# Interface edits in a minibinder against ribosomal protein bL19

The target is large ribosomal subunit protein bL19 from Thermosipho melanesiensis.

Target sequence: MSMDNLIRIIEKDQVKEVPEFRPGDTVRVYVKFKEGNKERTQAFEGIVISLRGSGVGKTFTVRRIGANGIGVERIFPLYAPIIEKIEVVRRGKVRRAKLYYLRNIRGKVKIKERR

Starting binder sequence: GLDPDEYLALATVKQLKEKGLDPNDYYLIMRYDYSAGDYPEYLPGYKYIPKLEKEEETEDGYNFYFTLYAVSIDYPDDESKKKSVKVNVKVRKR

All structures and outcomes here are computed predictions, and none comes from an assay.

## The N-terminal region and flanking loops

The first candidate combines D3S with N24D, written hereafter as D3->S and N24->D. Both lie in binder loops, where D3 forms a salt bridge with target R64 and N24 grazes target R106. If these edits are made, predicted binding goes down. D24 gains a salt bridge with R106, but binder positions 3 and 6 both lose theirs with R64, a loss that may outweigh the gain. The starting sequence remains the working design.

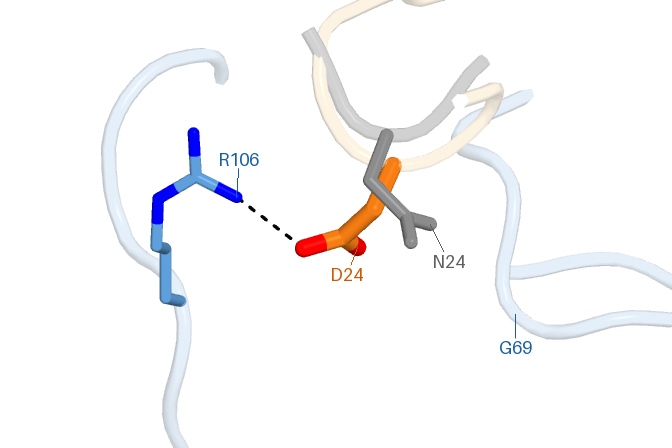
N24->D near target G69 and R106, with the old side chain gray, the new one orange and target residues blue. Each close-up shows one of several predicted models, with close polar atoms joined by dashes; the text follows the consensus of the predictions, so the two can differ.

The next edit, E41->G, removes a binder loop side chain that rests against target F33. Scored against the target, this variant shows a predicted gain in affinity. G41 only brushes target F33 and Q42, so its contacts do not explain the gain, although glycine may let the loop relax. The edit enters the working design.

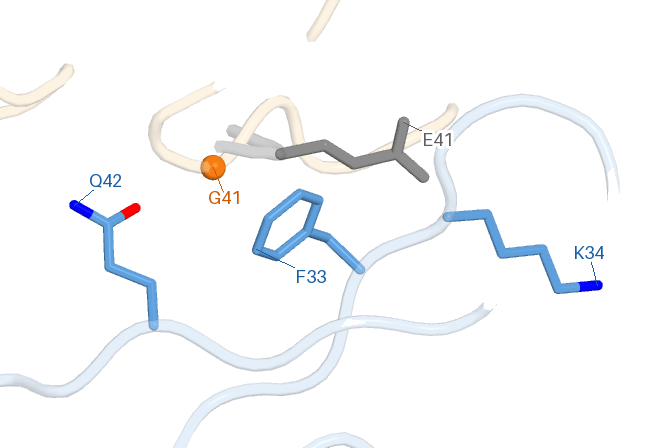
E41->G beside target F33, K34 and Q42.

E6->Y, N24->Q and K83->G come together. Binder E6, in the first helix, pairs with target R64 and contacts G66 and A67, while binder N24 and K83 hydrogen-bond to target R106 and K34, respectively. Given these edits, the binder is expected to bind about as well as before. None of the new residues holds a steady contact, but the pose shifts, and new contacts with target I70, R103 and N104 may compensate. The edits are not kept.

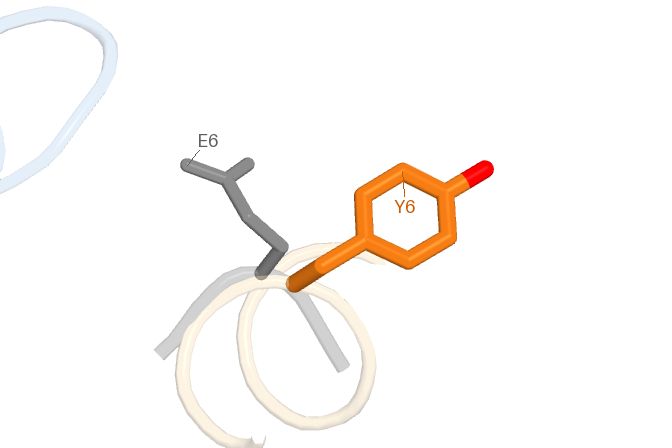
E6->Y, with the old binder laid onto the new pose and no target residue near enough to draw.

## The first strand and its neighbors

V13->I, M30->L and A36->S span the binder's first helix, first strand and a loop. V13 lightly touches target N68 and I70, M30 lies against target V72 and R74 while pairing with the E73 backbone, and A36 has no steady partner. Introducing these edits yields an improvement in predicted binding, and all are carried forward. I13 sits more fully against N68 and I70, L30 keeps V72 and the backbone bond, and S36 stays free. A closer hydrophobic fit is plausible, though no single edit can be credited.

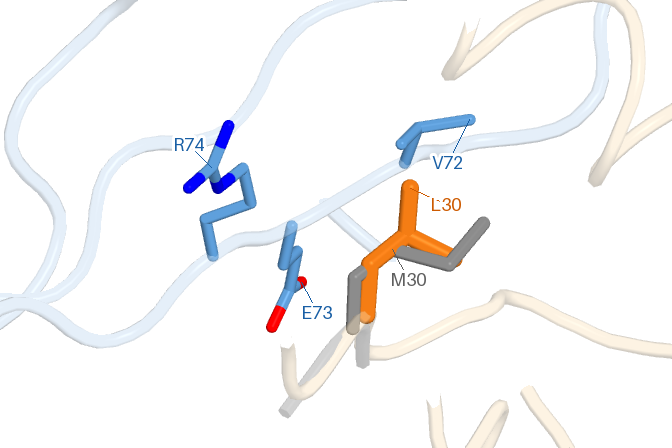
M30->L beside target V72, E73 and R74.

E6->L and L30->Q replace the binder's helix acid facing target R64 and its strand leucine facing target V72. Predicted binding deteriorates sharply versus the working design. L6 retains only target G66, and Q30 bonds to the target backbone but gives up V72. The lost salt bridge and the polar amide at a hydrophobic site may both contribute.

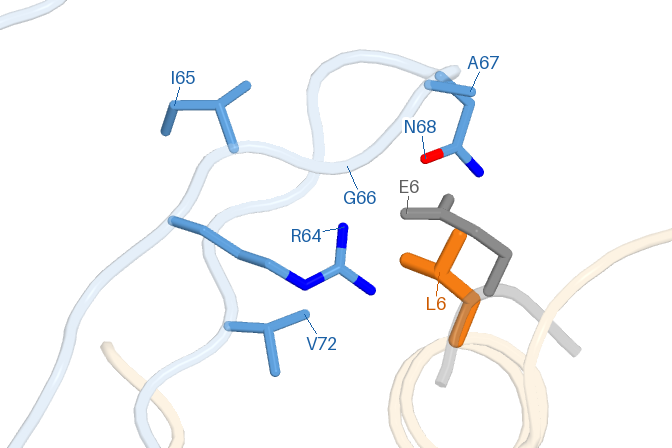
E6->L among target R64, G66, A67 and neighboring residues.

Y27->H and L30->Y both alter the first strand. Binder Y27 lies against target G71, E73 and R103 and hydrogen-bonds to R103, while L30 covers target V72. If both edits are made, modelled binding goes down steeply. H27 holds R103 alone, and Y30 reaches target V72 and R74. Histidine may be too short to span its site, and the bulky tyrosine may disturb the binder helix, which loses contacts with target A67 and N68.

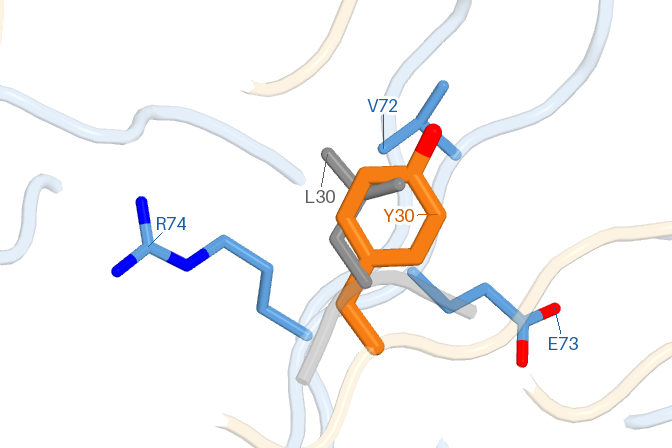
L30->Y beside target V72, E73 and R74.

Another candidate carries Y27->V, Y32->R and P40->I. Binder Y27 spans target G71, E73 and R103, Y32 leans on target R74, and loop residue P40 skims target F33. This variant shows a large loss in computed affinity. V27 keeps only R103, and I40 remains peripheral. R32 touches target I82 but brings a positive charge close to R74, so repulsion may compound the reduced coverage at position 27.

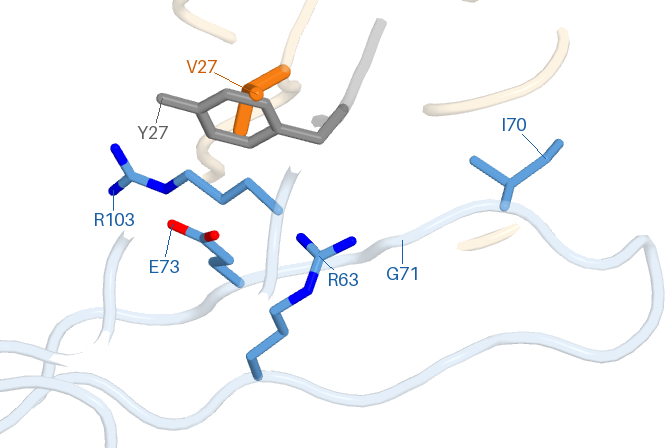
Y27->V near target R63, I70, G71, E73 and R103.

L30->R is paired with Y34->I. Binder L30 contacts target V72, and Y34, in the loop after the strand, hydrogen-bonds to target R74 and touches I82. Given this pair, the binder is predicted to bind far worse. No reliable pose emerges, so the new contacts are unknown. An arginine would plausibly be unwelcome between hydrophobic V72 and basic R74, and isoleucine lacks the tyrosine's hydroxyl.

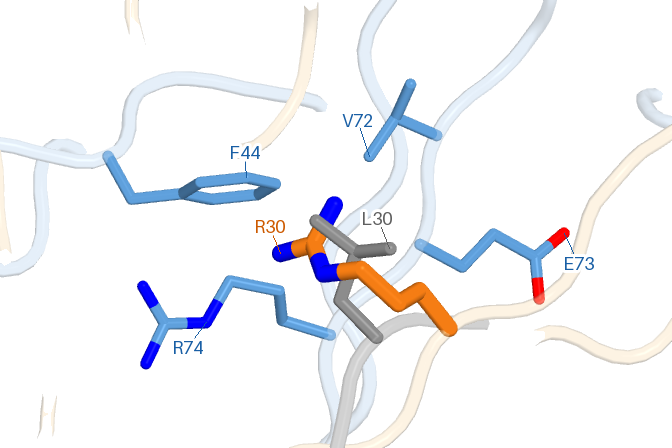
L30->R with target F44, V72, E73 and R74.

## The interface rim, helix and strand

K83->T changes a residue of the binder's fourth strand that makes glancing contact with target K34, E35 and G36. Introducing it brings a decline in predicted binding. T83 has no steady partner, the pose shifts, and binder E6 loses its salt bridge with target R64. The earlier candidate containing K83->G also shifts and loses that bridge, yet without penalty, so the contacts do not settle the cause.

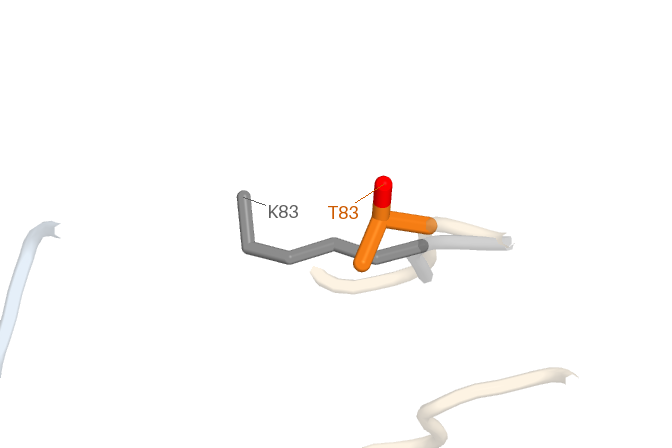
K83->T, with the old binder superimposed on the new pose and no target residue within drawing range.

Y27->P replaces only the binder tyrosine that meets target G71, E73 and R103. Modelled binding deteriorates greatly versus the working design. P27 scarcely reaches target R63, G71 and R103, and binder E6 parts from target R64. Proline removes a long side chain and a backbone NH, which probably costs both surface contact and regular strand geometry.

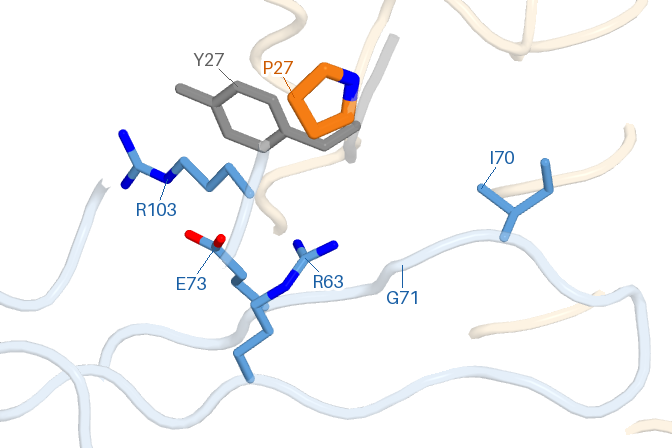
Y27->P near target R63, I70, G71, E73 and R103.

A9->Y enlarges a binder helix residue that just reaches target A67, I70 and V72. If this edit is made, predicted binding goes down. Y9 contacts target G66, N68, I70 and V72 and hydrogen-bonds to the A67 and N68 backbone, but binder E6 loses its packing against G66 and A67. The ring seems to win its contacts by crowding out existing ones.

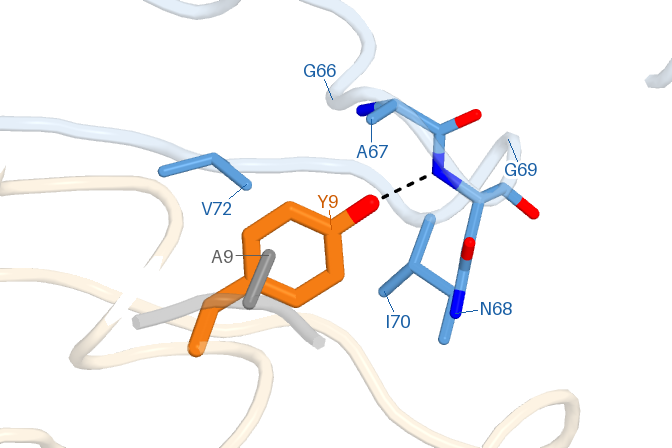
A9->Y against target residues G66 through I70 and V72.

L30->N and P40->L alter the binder's strand contact with target V72 and its faint loop contact with target F33. Scored against the target, the variant shows a large predicted loss in affinity. N30 keeps the backbone bond with target E73 but no longer covers V72, while L40 is as marginal as the proline. Lost hydrophobic contact at position 30 is the likelier cause, though it is not isolated.

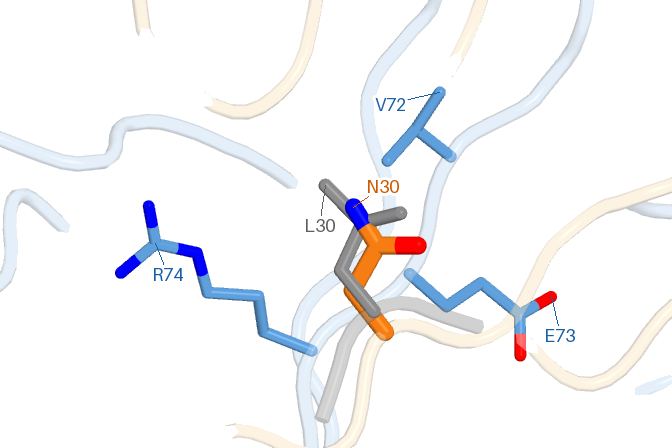
L30->N beside target V72, E73 and R74.

## Contacts with the target's arginines

D3->W replaces the acid near the binder's N-terminus that pairs with target R64. Given this edit, the binder is expected to bind much worse. W3 merely grazes target Q42, and binder E6 also loses its bridge to R64, as it does in the candidate containing D3->S. This suggests that D3 helps hold the start of the helix against that arginine.

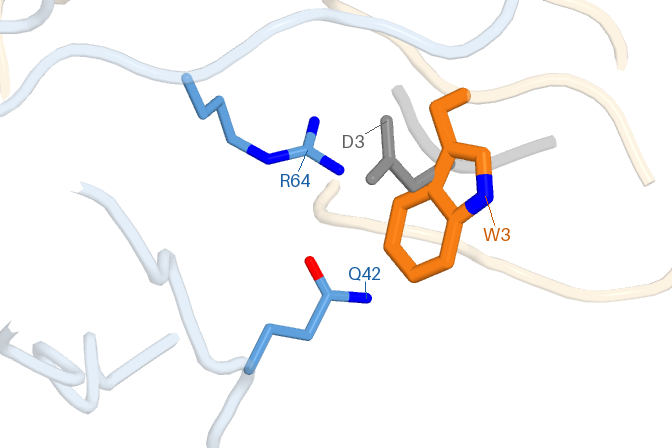
D3->W near target Q42 and R64.

E6->Y, Y26->W and Y34->F are tested jointly. Binder E6 bridges to target R64, strand residue Y26 brushes target I70, and Y34 hydrogen-bonds to target R74. Introducing them gives a decline in computed binding. The pose shifts, leaving Y6 and W26 without steady contacts, while F34 lies against target R74 and F76 and pairs with the I75 backbone. The missing hydroxyl may matter, but the edits cannot be separated.

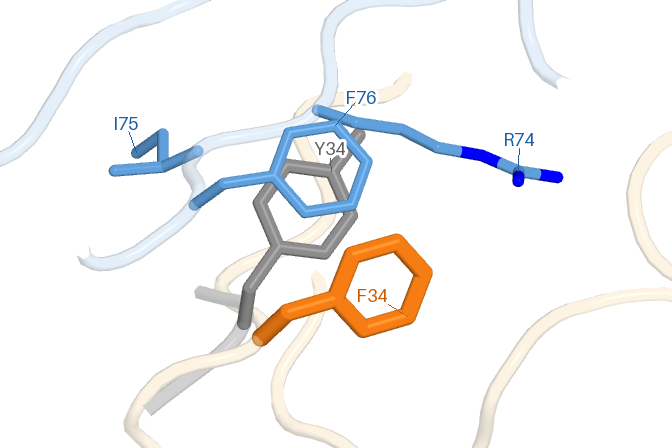
Y34->F beside target R74, I75 and F76, with the old binder laid onto the new pose.

Y27->D, G41->D and L43->S change the binder strand residue facing target E73 and R103 and two loop residues beside target F33. Predicted binding deteriorates severely versus the working design. The complex cannot be placed with confidence, so any reason is conjecture. D27 could repel E73, and the polar loop residues could be poor partners for the F33 ring.

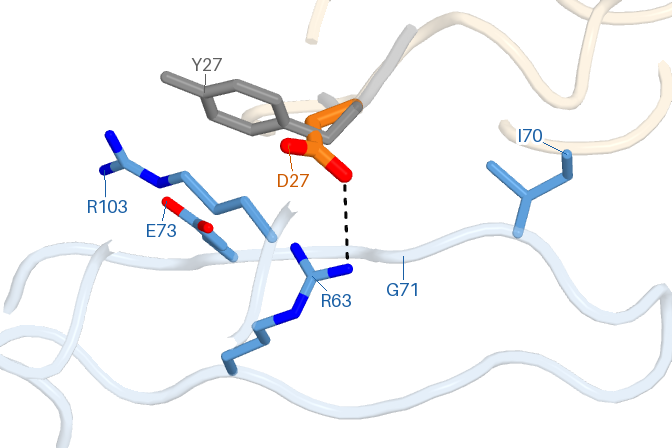
Y27->D with target R63, I70, G71, E73 and R103.

E6->D accompanies Y27->R. Binder E6 engages target R64, G66 and A67, and Y27 lies across target G71, E73 and R103. If these edits are made, predicted binding goes up, and both join the working design. The shorter D6 keeps only the R64 salt bridge. R27 forms a salt bridge with E73 and still lies against R103 despite their like charges. The new ion pair may outweigh that repulsion, although neither edit is tested alone.

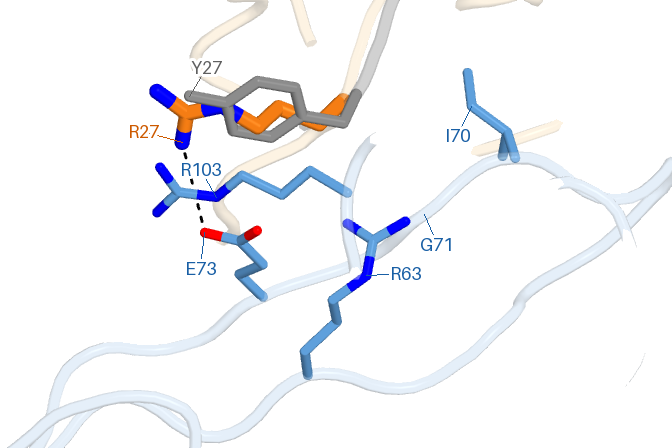
Y27->R near target R63, I70, G71, E73 and R103.

## The interface as a whole

The best design of the series carries E6->D, V13->I, Y27->R, M30->L, A36->S and E41->G, and its predicted binding is far better than that of the start.

Final binder sequence: GLDPDDYLALATIKQLKEKGLDPNDYRLILRYDYSSGDYPGYLPGYKYIPKLEKEEETEDGYNFYFTLYAVSIDYPDDESKKKSVKVNVKVRKR

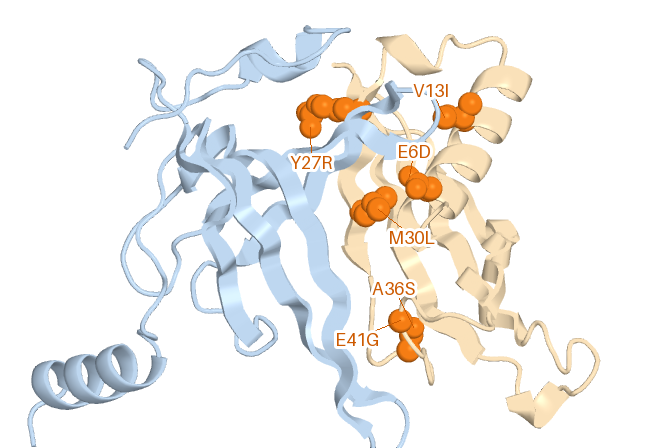
The final complex, with the target pale blue, the binder pale orange and side chains that differ from the start as orange spheres.

The predictions favor a binder strand whose backbone pairs with target G71 and E73, with aliphatic side chains at binder positions 28, 29 and 30 covering target I70, I75 and V72. Binder L10 and I13 extend this surface over target A67, N68 and I70. Around that core, they favor acids at binder positions 3 and 6 for target R64, and tyrosines at 32 and 34 beside target R74. Binder position 27 suits a long side chain, such as arginine or tyrosine, that reaches both E73 and R103 of the target. At the binder's rim, glycine is preferred to glutamate at 41, and lysine to threonine at 83.

Single edits argue against tryptophan at binder position 3, tyrosine at 9 and proline at 27. With less certainty, combined edits argue against short or acidic residues at 27, polar or aromatic residues at 30, and a positive charge next to target R74.